Biochemist: What surface does our nanobody cover on its target, the J domain-containing protein from Marinoscillum?

Structural biologist: A mostly helical face, with an exposed hydrophobic patch flanked by lysines and arginines. Every structure and binding outcome here is predicted, not measured.

Biochemist: The target sequence is: MNLRAYLIGKKIDPDRLKSNESDLYKSFNIIFSQMHPDSFTAQKLFLINKLRRKYRLEKEPEENAVKQVKKVKPKIVPRLK

The starting nanobody is: EVQLVESGGGVVQPGGSLRLSCAASGSDVSDNDVAWYRQAPGKQRELVALITSSGGTYSADSVKGRFTISRVNAKDTVYLQMNSLRPEDTALYYCYMDDFADEDDEDYWGQGTLVTVSS

Modelled complex:
């Protein structure tokens, strides 16, 4: 797995990250090549979360967007809580 | 409205075992990264174990071989099996979930469960 595919799997837009954080992106490529992706996630979990909030991947698969049953209730549908 | 509830903490003698549970509601633990952190008095919070949305796992070197993280999707629960406990494992243990599958992109912490290992 390369860094681009990893970032897409974490809902981070790799092109925006590379354009806006070029030095960080270069550092990520080096570090990512040296360890297992799960170790990379473990070591950088909060940074990955922060970067996702800034550079969220805009083209989400429709299955991933269908989360209203478990996570988000539609505003008009009554919330049972 | 994701809620994480930890349980399973307690007092145990050195060499003993405990199984911590992190039960999630309002989210599917299989879609997200879930981790256990711990914080001992006077120390910084540290990562203990991680299970990713793809099912991969990671354990910190200090607990490798002794602690095992797992997930039971039918129960929306992540477990931390702690074996061969030592006094230095005494800490408040927190469950963390990175809910990145949700468009709102929130992360969640539980309130913590206390583990005390004393001779």
């Amino acid at each position: 797995m390369n860094l681009r595919a990893y970032l897409i799997g974490k809902k981070i837009d790799p092109d925006r990250l590379k354009s806006n954080e070029s030095d960080l992106y270069k550092s990520f490529n080096i570090i990512f090549s040296q360890m297992h992706p799960d170790s990379f996630t473990a070591q950088k979990l909060f940074l990955i979360n922060k970067l996702r909030r800034k550079y969220r991947l805009e083209k989400e698969p429709e299955e991933n967007a269908v989360k209203q049953v478990k996570k988000v209730k539609p505003k008009i549908v009554p919330r049972l809580k | 409205e994701v809620q994480l509830v930890e349980s399973g903490g307690g007092v145990v003698q050195p060499g003993g075992s405990l199984r911590l549970s992190c039960a999630a509601s309002g989210s599917d633990v299989s879609d997200n990264d879930v981790a256990w952190y711990r914080q001992a008095p006077g120390k910084q919070r540290e990562l203990v174990a991680l299970i990713t949305s793809s099912g991969g796992t990671y354990s910190a070197d200090s607990v490798k071989g002794r602690f095992t993280i797992s997930r039971v999707n039918a129960k929306d629960t992540v477990y931390l099996q702690m074996n061969s406990l030592r006094p230095e494992d005494t800490a408040l243990y927190y469950c963390y979930m990175d809910d990145f599958a949700d468009e709102d992109d929130e992360d969640y912490w539980g309130q913590g469960t206390l583990v005390t290992v004393s001779s």

Numbering runs sequentially along each chain, with no antibody scheme. How do they fit together?

Structural biologist: In the model, binder Tyr37, Tyr96 and Trp109 cover the patch formed by target Leu45 and Phe46. Binder Leu47, Leu50 and Tyr58 gather around target Ala42, while the acidic CDR3 loop runs along target Arg52, Arg53 and Arg56.

Biochemist: Is D28I with E103D favourable for binding?

Structural biologist: Neutral, by prediction, so the start remains the running best. Position 28 in CDR1 makes no lasting contact either way. In CDR3, Glu103 rests against target Lys67, whereas the shorter Asp103 forms a salt bridge with target Lys75. The pose shifts and binder Thr52 leaves target Asp38, so gains and losses may cancel.

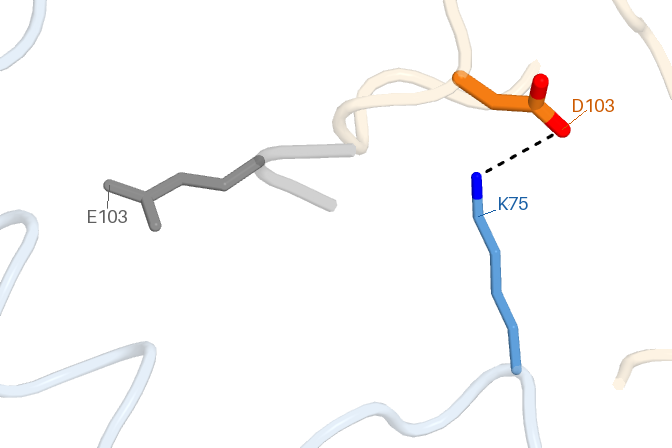
E103D near target Lys75, with the old binder laid onto the new pose, the old side chain gray, the new one orange and target residues blue. These views use one predicted model apiece and draw its polar contacts as dashes; the text counts only contacts that most of the models share.

Biochemist: True or false: L50N with D99Q strengthens binding.

Structural biologist: False; predicted binding weakens, and the variant has no reliable placement. Leu50 in CDR2 lies against target Thr41 and Ala42, whose methyl groups probably suit leucine better than a polar amide. Asp99 in CDR3 has no steady partner, though its change could also contribute.

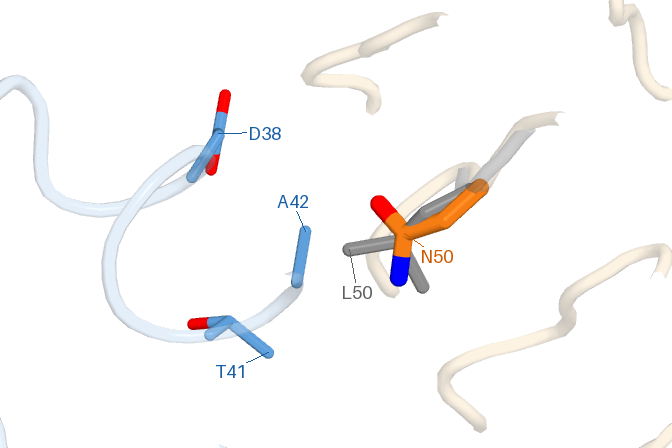
L50N laid onto the earlier pose, with target Asp38, Thr41 and Ala42.

Biochemist: Characterise the outcome of D33T with A35L.

Structural biologist: Impaired binding is predicted, with an uncertain pose. Both sit in CDR1. Threonine cannot reproduce Asp33's salt bridge to target Lys10, and leucine may crowd the spot where Ala35 grazes target Leu45. Either could be responsible.

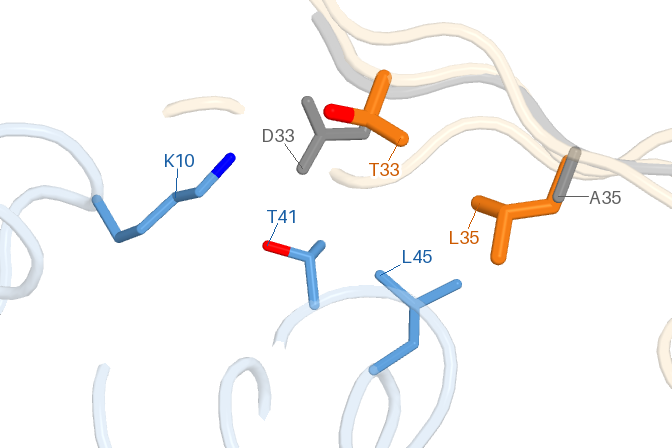
D33T and A35L laid onto the earlier pose, with target Lys10, Thr41 and Leu45.

Biochemist: Should I prioritize D28F with G56T?

Structural biologist: No; expected binding falls, and the model settles on no clear arrangement. Asp28 has no regular contact to lose, and Gly56 in CDR2 only brushes target Asp38. Threonine might restrict a backbone that needs glycine's freedom, but the contacts don't establish that.

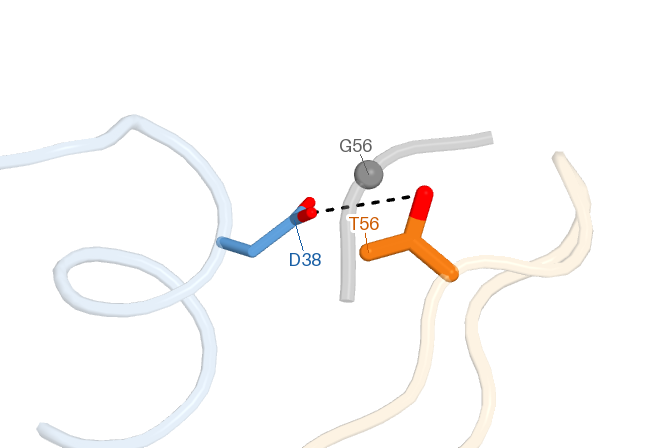
G56T beside target Asp38.

Biochemist: Would G26W with E103W be favourable?

Structural biologist: No, it is predicted to be unfavourable, and the docking becomes doubtful. Gly26 in CDR1 has no steady target contact, while Glu103 meets target Lys67. Losing an acid near the target's lysine-rich tail could hurt, as could accommodating two bulky rings.

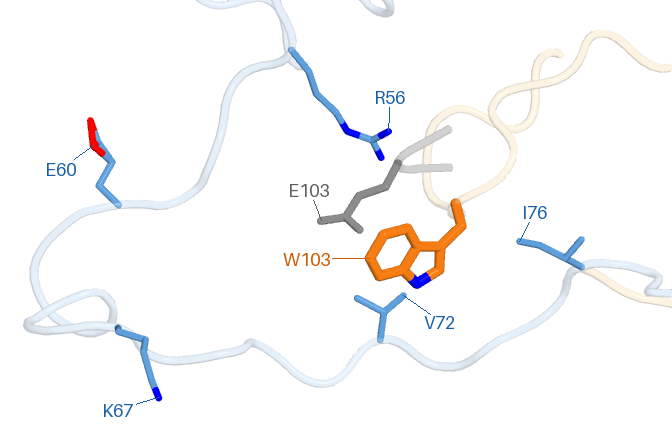
E103W with target Arg56, Glu60, Lys67, Val72 and Ile76.

Biochemist: True or false: S27T with G56R improves binding.

Structural biologist: False; computed binding gets weaker, with no dependable pose. Ser27 in CDR1 just reaches target Lys70. Arginine at 56 might seem a partner for target Asp38, but it also adds positive charge against a basic target. Both variants replacing Gly56 fare worse, which hints that glycine matters, although neither isolates it.

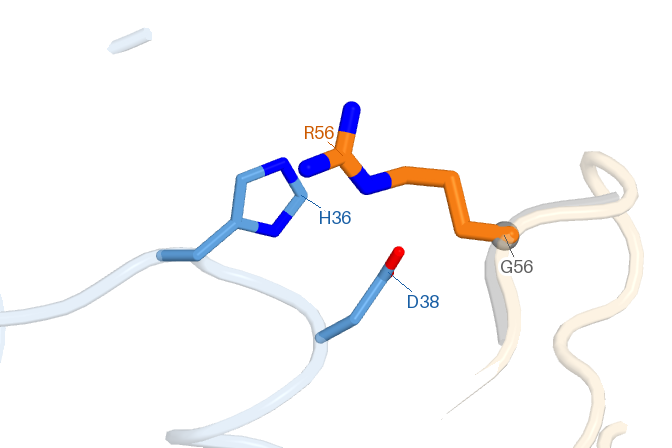
G56R laid onto the earlier pose, with target His36 and Asp38.

Biochemist: How would you characterise G26Y with D33I?

Structural biologist: Impaired binding, in the prediction, and the placement is unresolved. Isoleucine removes the charge that pairs Asp33 with target Lys10, as threonine does. That is a plausible cause, but this variant also puts a ring in place of Gly26 again.

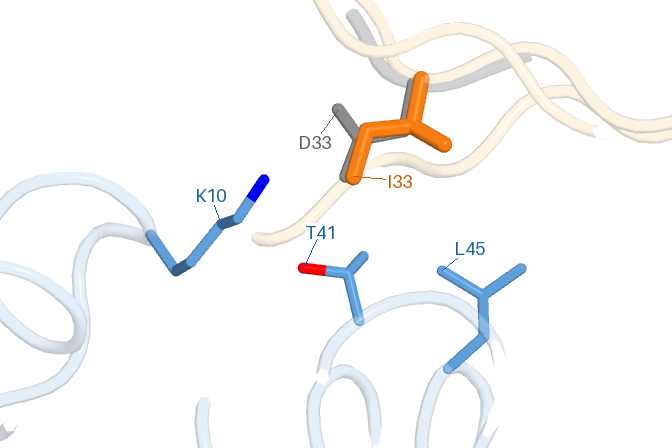
D33I laid onto the earlier pose, with target Lys10, Thr41 and Leu45.

Biochemist: Does S54G with D107G deserve priority?

Structural biologist: Yes; predicted binding rises greatly, and this becomes the running best. Position 54 in CDR2 loses its faint touch on target Asp38. Position 107 in CDR3 gives up a salt bridge with target Arg53 and now just skims target Asn49.

The pose shifts, bringing binder Leu50 onto target Leu45, binder Phe100 onto target Lys11, and binder Glu103 from target Lys67 to Arg56. Binder Thr52 and Asp105 stop resting against target Asp38 and Arg52, respectively. The glycines may let the loops settle better, though I can't divide the credit.

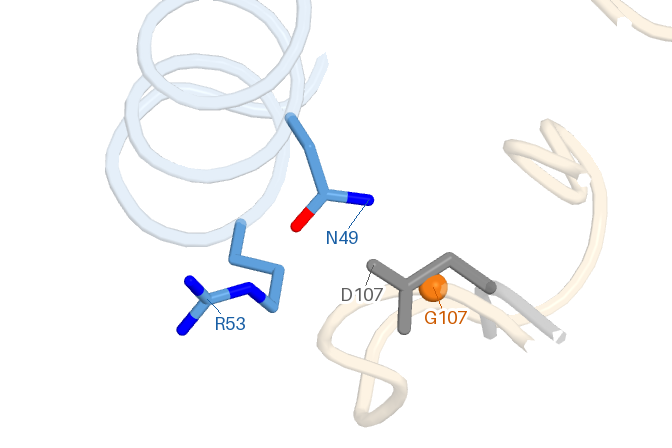
D107G with target Asn49 and Arg53.

Biochemist: On that new background, is D98N with F100W favourable?

Structural biologist: No, it is predicted to be strongly unfavourable, leaving no trustworthy pose. In CDR3, Asp98 hydrogen-bonds to target Asn49 and pairs with target Arg52; asparagine keeps the shape but loses the charge. Phe100 nestles against target Lys10, Lys11 and Arg52, with a backbone hydrogen bond to target Arg56. Tryptophan may be too large there.

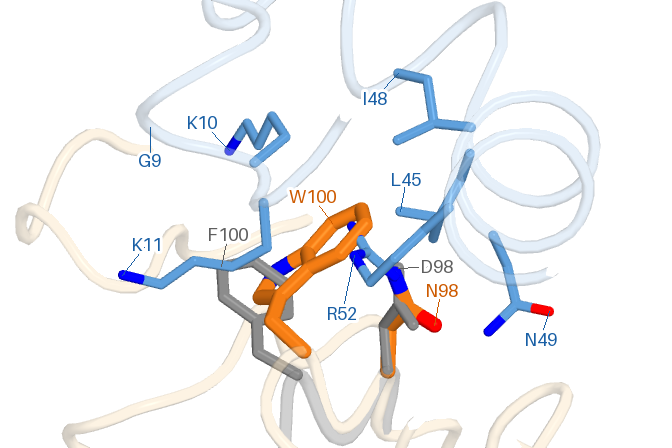
F100W and D98N laid onto the earlier pose, with target residues including Lys10, Lys11, Asn49 and Arg52.

Biochemist: True or false: E106L strengthens binding.

Structural biologist: True; modelled binding improves, and Leu106 joins the running best. Both glutamate and leucine at this CDR3 position lie against target Arg53. The glutamate makes no salt bridge, so leucine may simply suit the arginine's hydrocarbon stem better. The gain comes despite a shift that costs binder Asp105 its backbone hydrogen bond to that arginine.

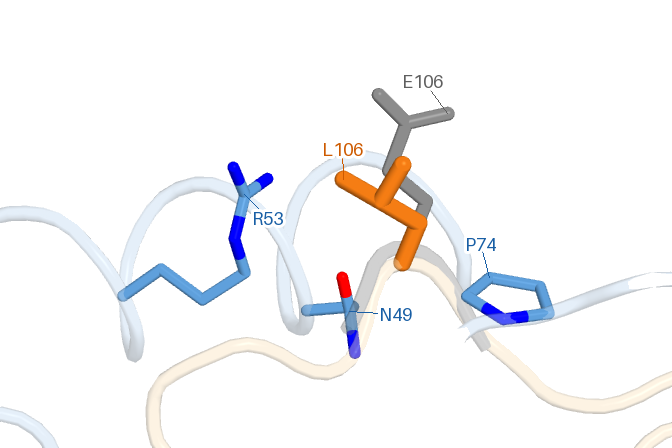
E106L with target Asn49, Arg53 and Pro74, the old binder laid onto the new pose.

Biochemist: Characterise G26I with D102L.

Structural biologist: Severely impaired binding is predicted, with no convincing arrangement. Gly26 has no steady partner, and Asp102 in CDR3 now only grazes target Arg56, so direct contacts explain little. Losing negative charge near basic residues might matter, as might replacing the flexible glycine.

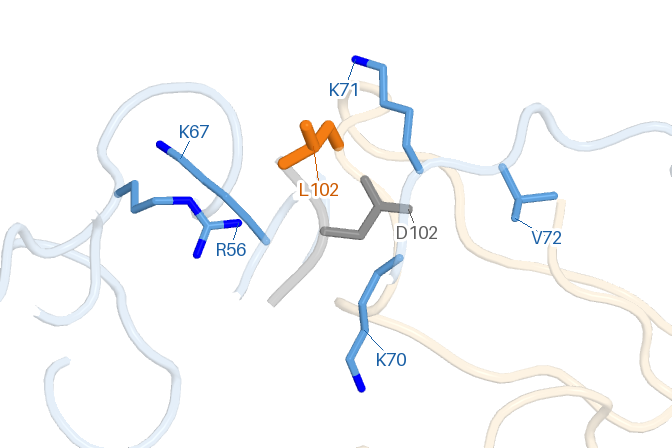
D102L laid onto the earlier pose, with target Arg56, Lys67, Lys70, Lys71 and Val72.

Biochemist: Should I put F100W with D102T on my shortlist?

Structural biologist: No; expected binding falls sharply, and the pose is uncertain. Tryptophan again enlarges the ring that fits among target Lys10, Lys11 and Arg52, while threonine removes the acid near target Arg56. Each position also features in another poor variant, so both remain suspects.

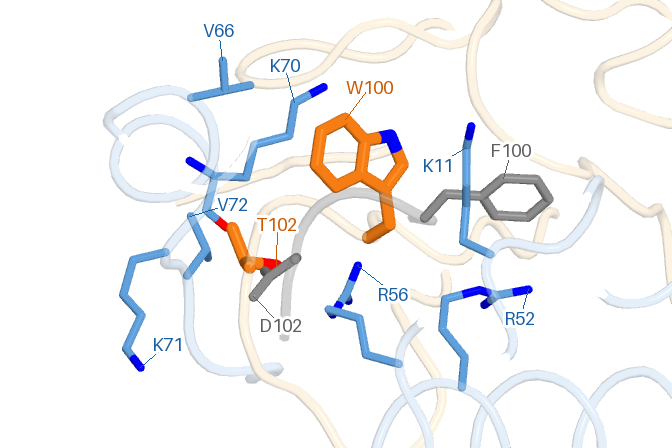
F100W and D102T laid onto the earlier pose, with target residues including Lys11, Arg52 and Arg56.

Biochemist: Is D98Y with D102S a favourable combination?

Structural biologist: No, it is computed to be very unfavourable, and the binder cannot be placed with confidence. Tyrosine puts a large neutral ring where Asp98 engages target Asn49 and Arg52. Serine removes a second negative charge, probably weakening the attraction to this basic surface further.

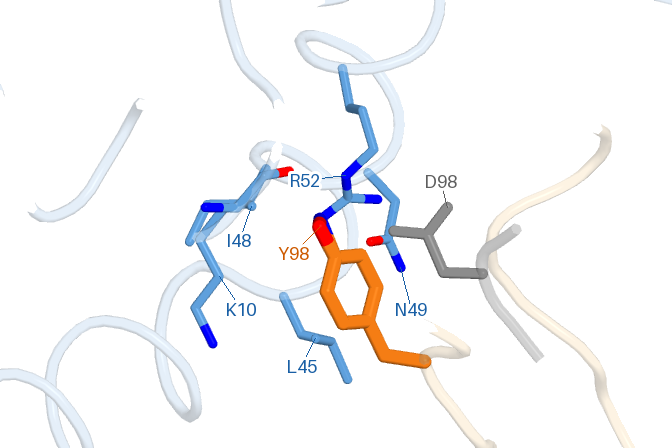
D98Y with target Lys10, Leu45, Ile48, Asn49 and Arg52.

Biochemist: True or false: D105E makes binding stronger.

Structural biologist: False; predicted binding is essentially unchanged, so the running best keeps Asp105. That CDR3 residue only brushes target Asn49 and Arg53. In a shifted pose, the longer glutamate reaches target Lys75 and makes a backbone hydrogen bond with target Arg53, and binder Asp102 makes one with target Arg56. Either acid seems acceptable, and the extra contacts bring no clear benefit.

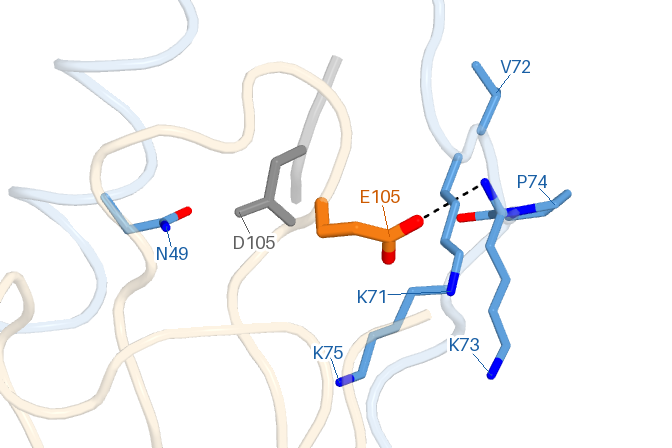
D105E with target Asn49 and the stretch from Lys71 to Lys75.

Biochemist: What is the outcome of G56D with F100L?

Structural biologist: Heavily impaired binding is predicted, with no stable placement. Aspartate replaces Gly56 near target Asp38, where like charges could repel. Leucine lacks the flat face that Phe100 offers to the stems of target Lys10, Lys11 and Arg52. Both explanations are plausible, and the pair doesn't separate them.

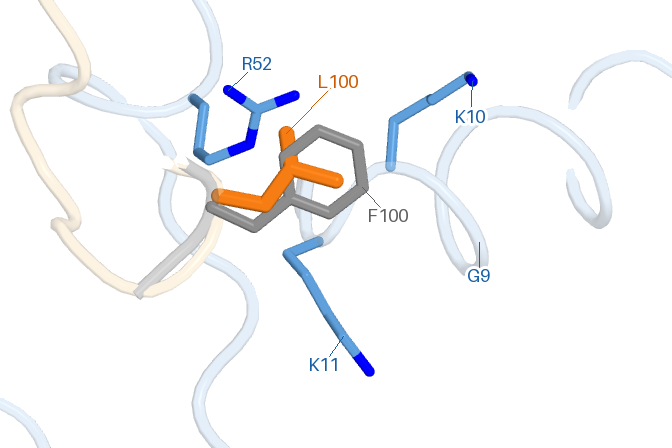
F100L laid onto the earlier pose, with target Gly9, Lys10, Lys11 and Arg52.

Biochemist: Should I prioritize T57I with D99L?

Structural biologist: Yes; predicted binding rises, and both changes enter the running best. Position 57 in CDR2 has only marginal contact with target Asp38 before and after, and position 99 has no steady contact in either form. The pose shifts, restoring backbone hydrogen bonds from binder Asp102 to target Arg56 and from binder Asp105 to target Arg53. I infer an indirect effect on loop positioning, from either change or both.

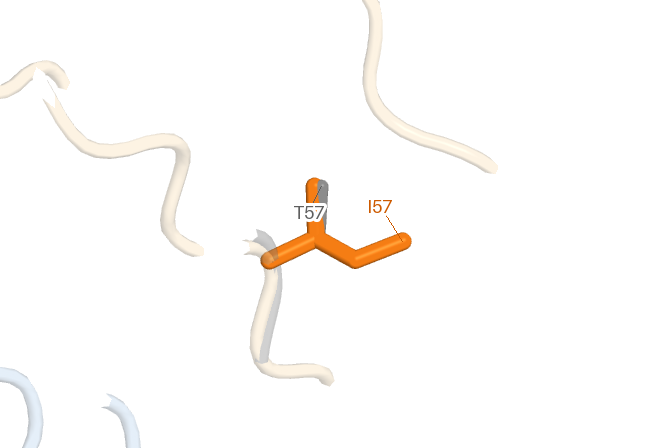
T57I, with no target residue close enough to be drawn.

Biochemist: Is Y96N favourable on top of that?

Structural biologist: No, it is predicted to be highly unfavourable, and the pose loses its definition. Tyr96, at the base of CDR3, covers target Leu45 and Phe46. A small polar asparagine probably leaves that hydrophobic patch poorly covered. As the only change, it accounts for the loss.

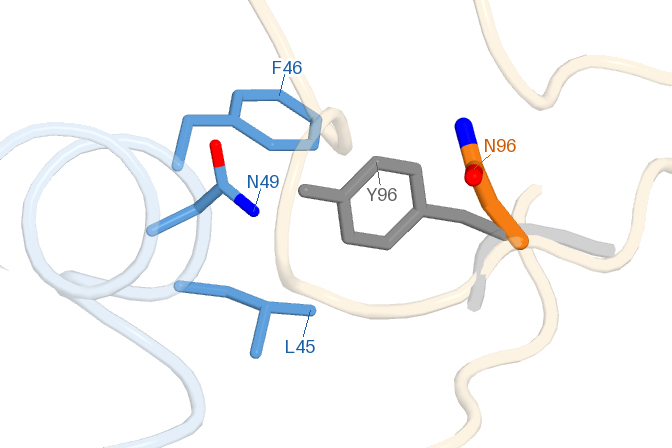
Y96N with target Leu45, Phe46 and Asn49.

Biochemist: True or false: D102A with D105F strengthens binding.

Structural biologist: False; computed binding gets much weaker. Ala102 keeps the backbone hydrogen bond to target Arg56, while Phe105 leans against target Arg53 instead of hydrogen-bonding to it. The E106L variant improves despite losing that bond, so I suspect the removal of two negative charges matters more.

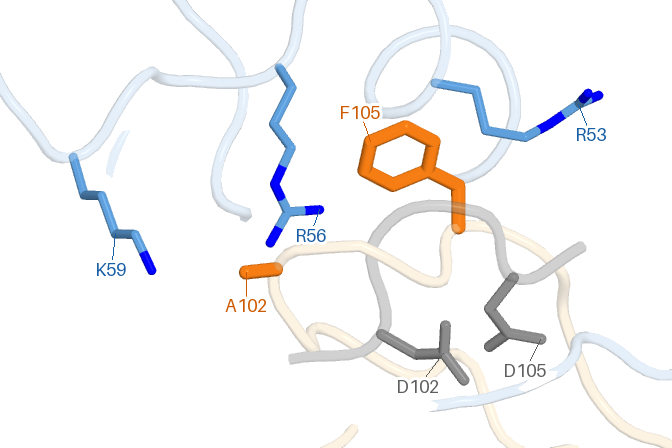
D105F and D102A with target Arg53, Arg56 and Lys59, the old binder laid onto the new pose.

Biochemist: Which design comes out best overall?

Structural biologist: The one carrying S54G, T57I, D99L, E106L and D107G. Its predicted binding is far better than the start's, and its modelled interface is confident.

Its sequence is: EVQLVESGGGVVQPGGSLRLSCAASGSDVSDNDVAWYRQAPGKQRELVALITSGGGIYSADSVKGRFTISRVNAKDTVYLQMNSLRPEDTALYYCYMDLFADEDDLGYWGQGTLVTVSS

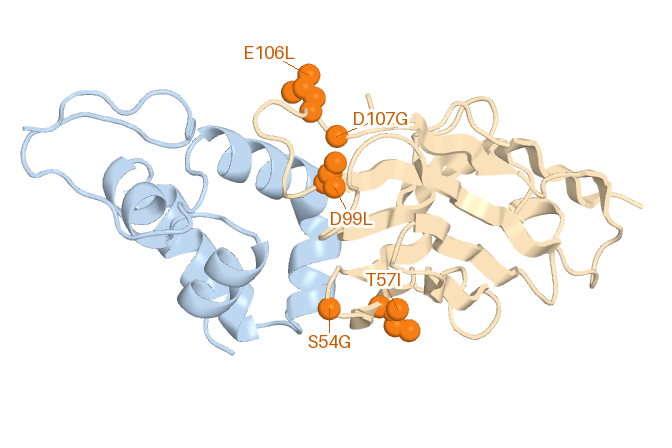
The whole final complex, with the target pale blue, the binder pale orange and side chains that differ from the start as orange spheres.

Biochemist: So what does this target want from a binder?

Structural biologist: The predictions favour aromatic cover for target Leu45 and Phe46, supplied by binder Tyr37, Tyr96 and Trp109, with the most direct evidence for Tyr96. Binder Leu47, Leu50 and Tyr58 extend that nonpolar surface over target Ala42.

Around it, they favour well-placed acids: binder Asp33 for target Lys10, binder Asp98 for target Asn49 and Arg52, and acids at binder positions 102 and 105 near target Arg56 and Arg53. The stems of the basic side chains suit nonpolar partners, namely binder Phe100 and Leu106. Not every acid is needed, since the best design sheds those at 99, 106 and 107.

They argue against a small polar residue at binder position 96 and, less certainly because the changes come in pairs, against making Leu50 polar, resizing Phe100, neutralising Asp33, Asp98 or Asp102, or replacing Gly26 or Gly56.